# Designing a Minibinder for a T5 Orf172 Domain Protein

The site addressed here asks a binder to cover nonpolar side chains while also satisfying polar groups and exposed stretches of backbone. These features are spread over helices, strands and loops, so a single rigid fold has to match several kinds of surface at once. The target is a bacteriophage T5 Orf172 DNA-binding domain-containing protein from Hyphomicrobiales, and the binder is a 73-residue minibinder. All structures and binding outcomes described here are computed, not measured.

Target sequence: MADIVYILTNEAMPGLIKIGCTNGELASRIRQLYSTGVPLPFELFYACEVSNCASVENRLHDAFGDHRISKGREFFRIAPERVKSALLLAEIREVRLGDEIFENTEVKAEVEAAKRRSRFRLSMIGVTPGSELQLAKDPKIICTTIDDGNKVDYLGDVTSLSDAALRAHNALGDDWPAVSGP

Starting binder: MRLYRSPAAALEQARATRGWGLDEDFIVTLEAYPDPDDPNVLIIDLYFSRRDDPDEPSEEMRVVIRYLWERNQ

Predicted structure:
Amino acid sequence: MADIVYILTNEAMPGLIKIGCTNGELASRIRQLYSTGVPLPFELFYACEVSNCASVENRLHDAFGDHRISKGREFFRIAPERVKSALLLAEIREVRLGDEIFENTEVKAEVEAAKRRSRFRLSMIGVTPGSELQLAKDPKIICTTIDDGNKVDYLGDVTSLSDAALRAHNALGDDWPAVSGP
Amino acid sequence: MRLYRSPAAALEQARATRGWGLDEDFIVTLEAYPDPDDPNVLIIDLYFSRRDDPDEPSEEMRVVIRYLWERNQ
């Protein structure tokens, strides 16, 4: 039996993560947590095999204890990437899961719908379709919003807000390091 | 869709949001402030950062919104 430490997120509890461990099957453990009364299933942010999962879990709980929302619960208000960085110090190998964390496709669809509701939408800040957005570096470079989400018309092409920003920066001759890499 | 009643209300909502998932690769954070020369204009700056490096914003877009500040009472 592999000793696994996992980091879970949940769309019903934004900003919170669960740090836990298991020496059983990880996918079954994650599905079991849904049946205990949360309104949406957990998703796996990261998991890995470690040499002693109870010991590693306890050290993570101690190290991030100032972010714990309640003494009796294993939930933390912290970016999951910070906890992953600490977990990597003890990692033997990553454990990856696909859709087996969900009971069925209907449950997966509920999670995906919740993600769409919590994703940034221009309507959240009162921006209506047909509005102009500027590139901050050069206000003469604009795109026009298409819908209440994050689709824009940039130079006649309907694309995402992040893609429009990338294309605008590339047109200025900037190499946008988040996309092109070394 | 509700209009913001003042720049202060817009700023409080922007600050209450830790960050929003923009897509699979990026998150967005917001900064909102009134135009110092026109109290009916709100400026909202959008900062993009990668999900795996949220403390290094890589892009900035700007929304300039003219509000007619309406009483909602």

In the starting model, binder strand 1 runs beside the target's Phe120 and Ser162, strands 2 and 3 cover a surface that includes Phe120, Ile125 and Leu161, and strand 4 forms backbone hydrogen bonds with Gln134 and Ala136. Each trial applies one or more swaps to the reference, meaning the best design so far.

## 1. D23N+V28I+L46V+E59V

Binder Asp23 hydrogen-bonds to target Ser162, Val28 rests against Phe120, and Leu46 grazes Phe120, Ile125 and Leu161. Binder Glu59 contacts target Ala165 and hydrogen-bonds to His169. When these swaps enter the binder, predicted affinity falls, and the starting design remains the reference. The variant cannot be placed reliably on the target, and no single swap can be blamed.

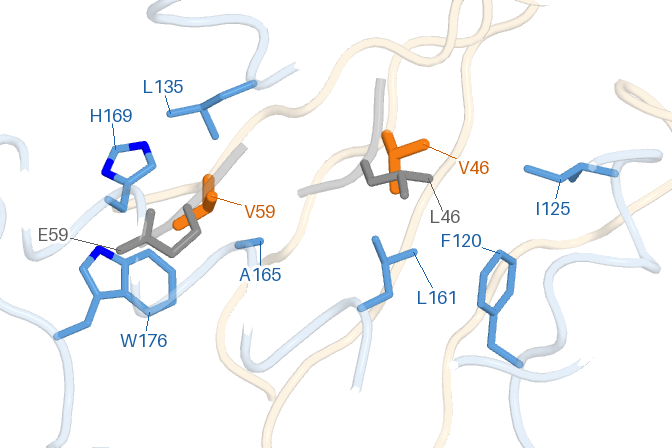
E59V and L46V, with old side chains gray, new ones orange, and target residues, including Phe120, Ile125, Ala165 and His169, blue. Each close-up shows one of several predicted models, with close polar atoms joined by dashes; a bond that most other predictions lack is treated as absent in the text.

## 2. D23T

This swap changes only Asp23, the strand 1 residue bonded to target Ser162. It yields a binder expected to grip less firmly than the reference, and is dropped. No dependable binding arrangement emerges, so the reason is conjectural: a branched, neutral threonine may be unable to reproduce the carboxylate's hydrogen bonding.

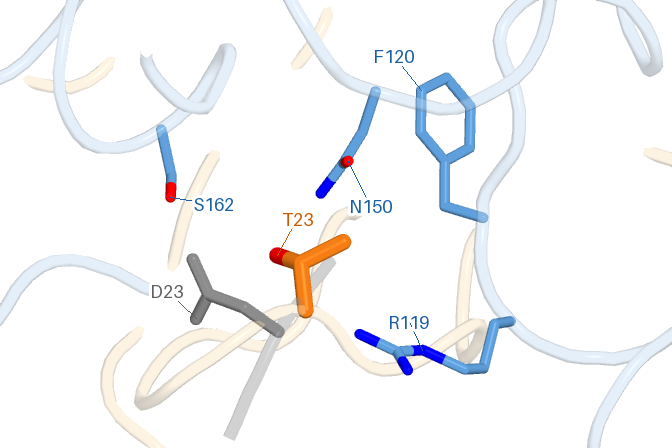
D23T beside target Arg119, Phe120, Asn150 and Ser162.

## 3. G21Y+L22M+F26Y+E59K

Binder Gly21 forms a backbone hydrogen bond with target Phe120, while Leu22 contacts Phe120, Asn150, Leu161 and Ser162. Binder Phe26 touches Ser162, and Glu59 meets Ala165 and His169. Together, the swaps are a predicted gain for binding, and the variant becomes the reference.

The binder shifts position. Its Tyr21 lies across target Ser118, Arg119, Phe120 and Met124, and Met22 pairs its backbone with Ser118 and Phe120. Tyr26 stays against Ser162, while Lys59 touches Ala165, Leu166 and His169. Elsewhere in the binder, Asp23 gains a hydrogen bond to Asn150, Trp20 leaves Phe120 and Met124, and Glu60 loses its packing against Ala136. The rearranged strand 1 plausibly helps, but this trial cannot divide the credit.

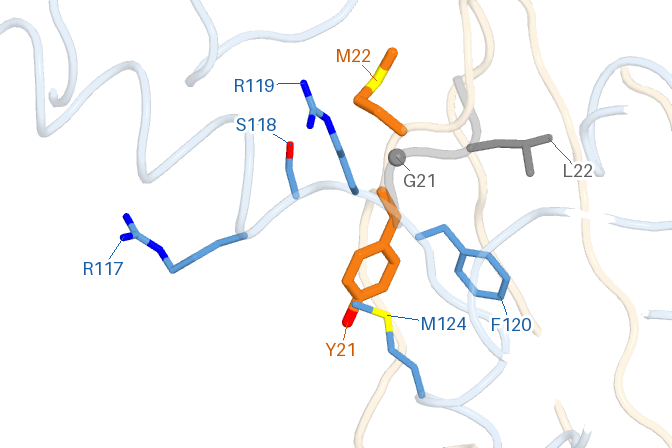
L22M and G21Y near target Ser118, Arg119, Phe120 and Met124, with the old binder laid onto the new pose.

## 4. P54D

Pro54, in a binder loop, rests against target Arg77. Should it become aspartate, recognition is predicted to deteriorate, so proline stays. Asp54 finds no stable partner, despite the prospect of pairing with arginine. The binder moves, picking up target Trp176 and Val179 but losing contacts to Leu133, Ala165 and His169. Proline's rigidity may help hold the neighbouring strands in position.

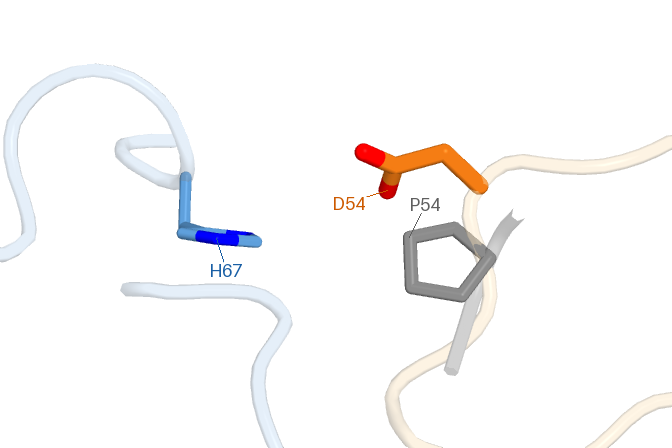
P54D and target His67, with the old binder laid onto the new pose.

## 5. D23S

Binder Asp23 now hydrogen-bonds to both Asn150 and Ser162 of the target, including the Ser162 backbone. Given D23S, modelled binding drops sharply, and the reference stands. The variant has no trustworthy placement. Serine is shorter and uncharged, and probably cannot sustain the network that the carboxylate spans.

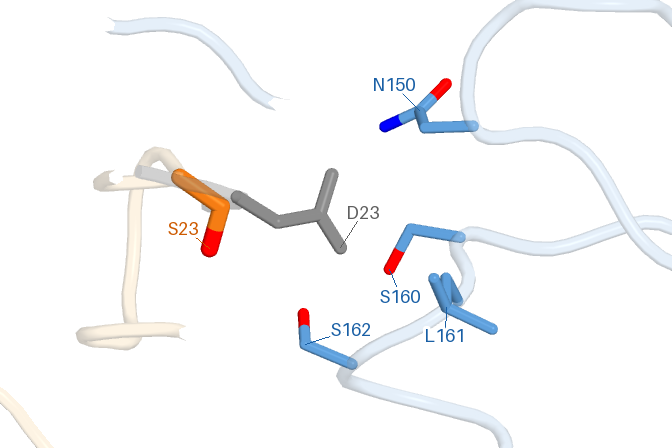
D23S near target Asn150, Ser160, Leu161 and Ser162, with the variant laid onto the earlier pose.

## 6. Q13R+D23W+E24K+L30R

Alongside Asp23 and its bonds to Asn150 and Ser162, this trial changes binder Glu24, a loop residue touching target Ser160. Gln13, in the binder's helix, skims target Ser123, Met124 and Gly126, and Leu30, on strand 2, skims Phe120 and Ile125. Predicted affinity goes down steeply, and none of the swaps is kept.

The model leaves the binding arrangement unresolved. Losing aspartate is a reasonable suspect given the earlier single swaps, although a charge near the nonpolar patch could also contribute.

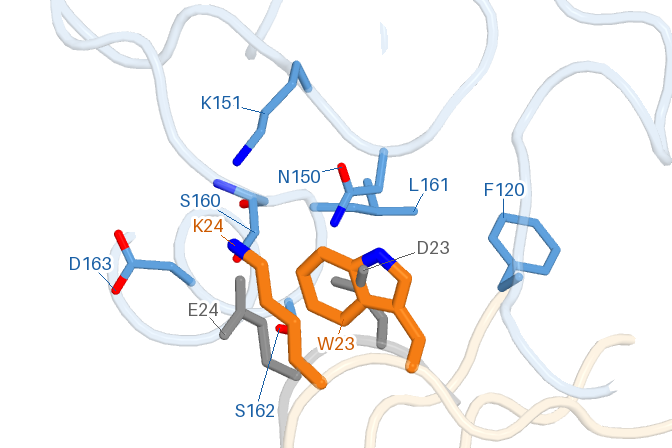
D23W and E24K near target Asn150, Lys151, Ser160 and Ser162, with the variant laid onto the earlier pose.

## 7. R62Q

Arg62, on binder strand 4, pairs its backbone with target Gln134 and touches Ala136. When glutamine takes its place, computed affinity falls, so arginine is retained. Gln62 bonds to the backbone of Ala136 instead, and the repositioned binder loses strand 1 contacts with Ser118 and Arg119. The arginine side chain may help set how the strands align.

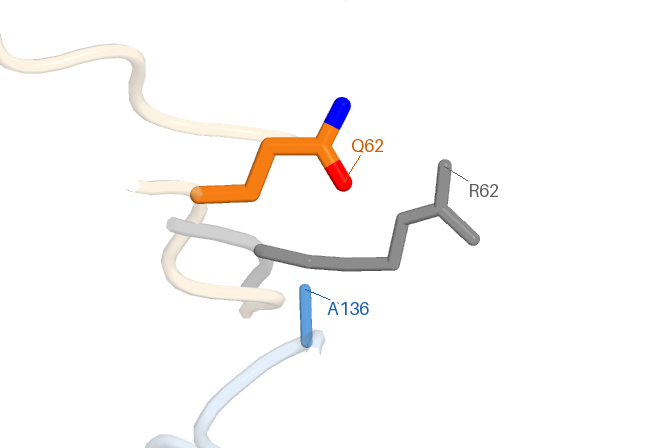
R62Q beside target Ala136, with the old binder laid onto the new pose.

## 8. E60I

Glu60, also on strand 4, holds target Ala136 through a backbone hydrogen bond. E60I yields a binder predicted to grip more firmly, and it becomes the reference. Ile60 preserves that bond and adds packing against Ala136, while binder Met22 picks up target Pro14. Isoleucine favors strand geometry and offers a nonpolar surface to alanine, and either property could explain the gain.

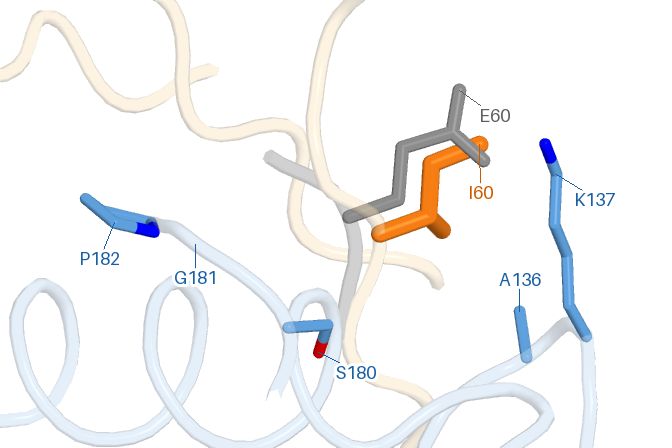
E60I among target Ala136, Lys137, Ser180, Gly181 and Pro182.

## 9. K59S

Binder Lys59 lies against the target helix at Ala165, Leu166 and His169. By the model's account, K59S is a gain for binding, and it is carried forward. Ser59 keeps these neighbours and adds a hydrogen bond to the Ala165 backbone. Binder Tyr26 also reaches Leu166, although Met22 releases Pro14. A compact side chain with a hydroxyl seems to fit this helix better than a long, charged one.

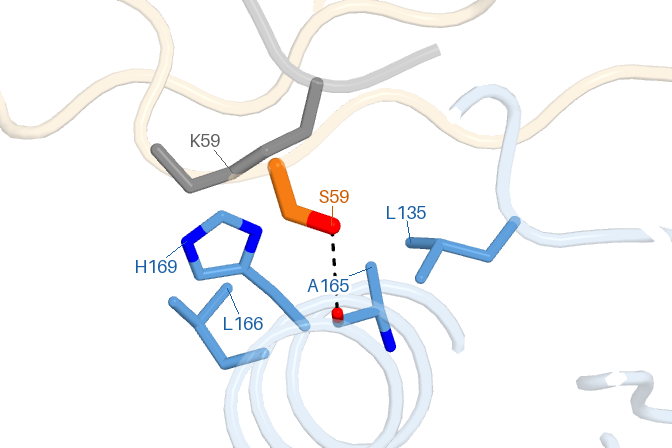
K59S beside target Leu135, Ala165, Leu166 and His169.

## 10. I60A

Binder Ile60 both presses against target Ala136 and pairs with its backbone. Should it be trimmed to alanine, recognition is expected to deteriorate, so isoleucine stays. Ala60 retains the backbone bond but loses the packing, and binder Met22 slips off Arg119. Since both glutamate and alanine fare worse, isoleucine's advantage probably depends on its shape and not just on the removal of a charge.

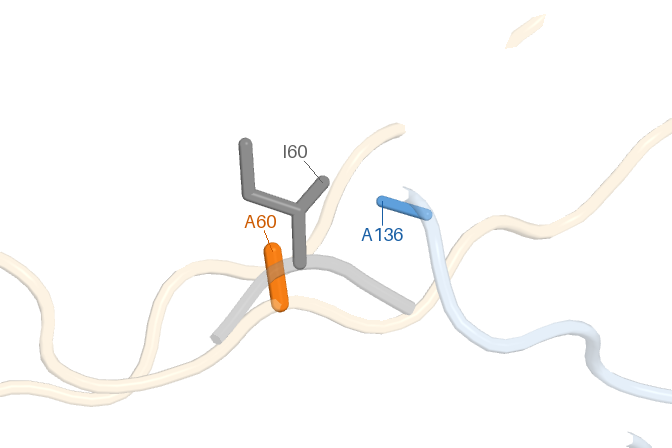
I60A beside target Ala136.

## 11. Y21G

Binder Tyr21 covers target Ser118, Arg119, Phe120 and Met124, and this swap restores the original glycine. Given Y21G, predicted binding drops, and the reference is unchanged.

The binder shifts and recovers some starting contacts: Gly21 pairs with the Phe120 backbone, and Trp20 returns to Phe120 and Met124. Met22 loses its backbone bond to Ser118. This reversal isolates a contribution from tyrosine, which probably supports the newer strand arrangement through its broad ring and a backbone less flexible than glycine's.

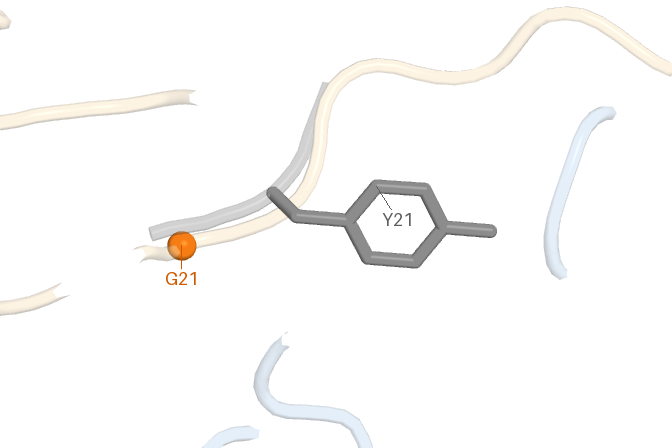
Y21G, with the old binder laid onto the new pose and no target residue close enough to draw.

## 12. M22R

Binder Met22 forms backbone hydrogen bonds with target Ser118 and Phe120 and touches Arg119. Predicted affinity for the M22R variant stays about the same, and methionine is kept. Arg22 preserves the backbone bonds and adds a salt bridge to target Glu11 and a hydrogen bond to Ser118, while binder Glu24 loses its bond to Arg119. That loss, or the cost of stripping water from charged groups, may offset the additions.

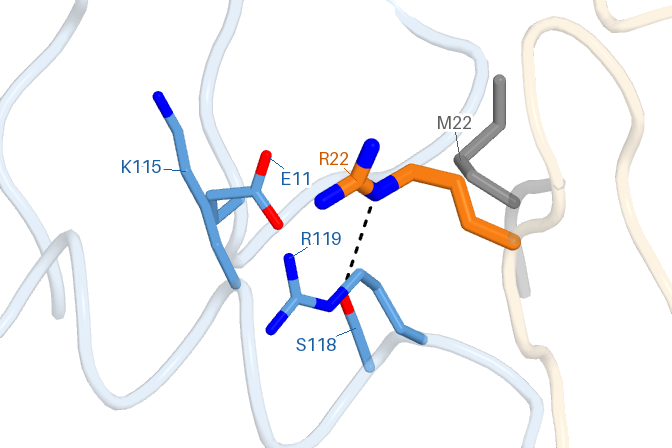
M22R near target Glu11, Lys115, Ser118 and Arg119.

## 13. S58D

Ser58, on binder strand 4, only brushes target Leu166 and His169. When aspartate is introduced, modelled affinity roughly holds, and the reference stands. Asp58 settles against Leu166, but a carboxylate presumably gains little from a hydrocarbon neighbour.

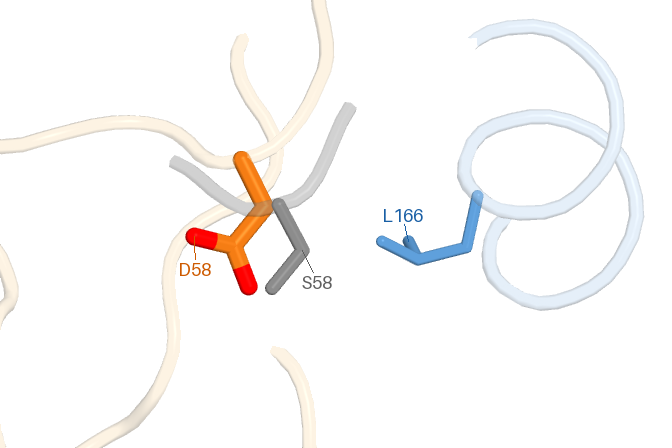
S58D beside target Leu166.

## 14. R62W

Binder Arg62 pairs with the backbone of target Gln134 and now lies against both Gln134 and Ala136. R62W yields a binder predicted to grip far less firmly, and is discarded. Trp62 retains only the Ala136 contact, and the displaced binder also loses contacts with Pro14, Ser118 and Arg119. The rigid indole may not fit where flexible arginine does. As with glutamine, the setback accompanies a loss of pairing with Gln134.

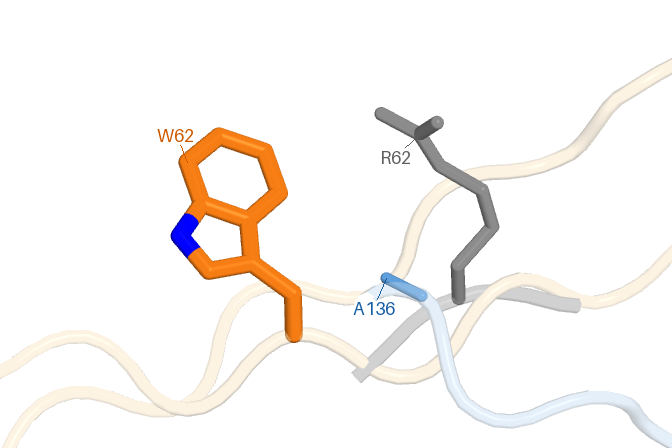
R62W beside target Ala136, with the old binder laid onto the new pose.

## 15. R2I

Arg2, in a loop at the binder's amino terminus, has no persistent contact with the target. R2I is essentially a non-event for predicted binding and is not adopted. Ile2 likewise finds no lasting partner, which probably explains why so large a chemical change matters so little.

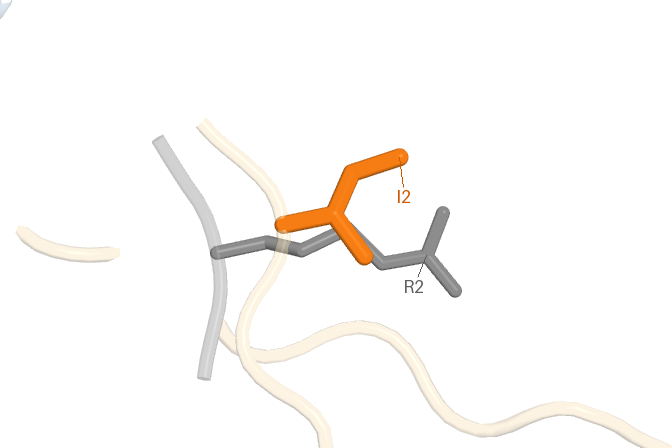
R2I, with the old binder laid onto the new pose and no target residue near enough to show.

## 16. S58T

This swap adds a methyl group to binder Ser58, at the fringe of target Leu166 and His169. Should it be made, predicted recognition continues much as before, so serine stays. Thr58 gains a backbone hydrogen bond to His169, while binder Met22 and Glu24 lose contacts with Arg119, and Tyr26 leaves Leu166. These changes may roughly cancel.

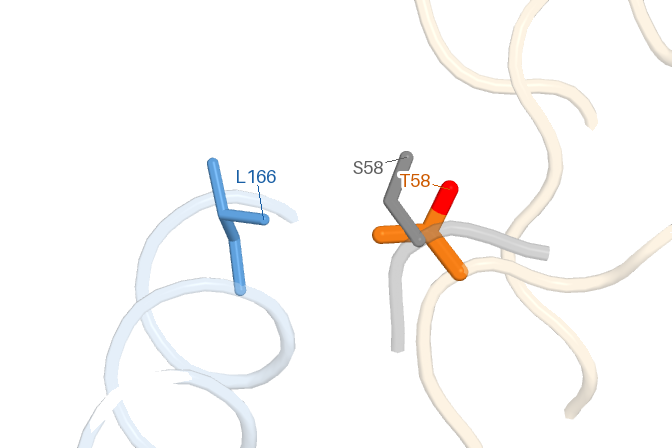
S58T beside target Leu166.

## What the target asks of a binder

The best design is the one from trial 9. It carries G21Y+L22M+F26Y+E59S+E60I relative to the start, is predicted to bind far better, and has a confidently modelled interface.

Final binder: MRLYRSPAAALEQARATRGWYMDEDYIVTLEAYPDPDDPNVLIIDLYFSRRDDPDEPSSIMRVVIRYLWERNQ

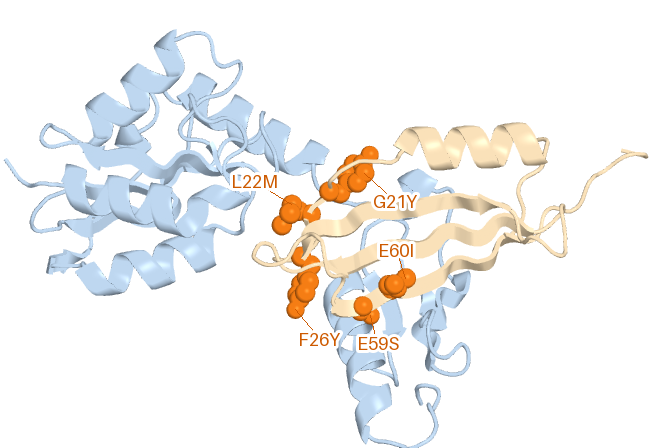
The final complex, with the target pale blue, the binder pale orange, and side chains that differ from the start as orange spheres.

On binder strand 1, the predictions favor tyrosine at position 21, spread over the target loop around Phe120, and aspartate at 23, bridging Asn150 and Ser162. Position 22 appears to work mainly through its backbone, accepting methionine or arginine.

On strand 4, they favor a small hydrogen-bond donor at 59 for target Ala165, a branched nonpolar residue at 60 for Ala136, and arginine at 62, whose backbone pairs with Gln134. Binder Val28, Ile44, Leu46, Phe48, Met61 and Val63 provide nonpolar cover for target Phe120, Ile125, Leu133, Leu161 and their neighbours, although none is tested alone.

The predictions argue against replacing Asp23, shrinking Tyr21 or Ile60, exchanging Pro54 for aspartate, or placing glutamine or tryptophan at 62. The swaps tried at positions 2 and 58 make little difference. Overall, the models favor side chains that improve the local fit while leaving both binder strands paired with the target's backbone.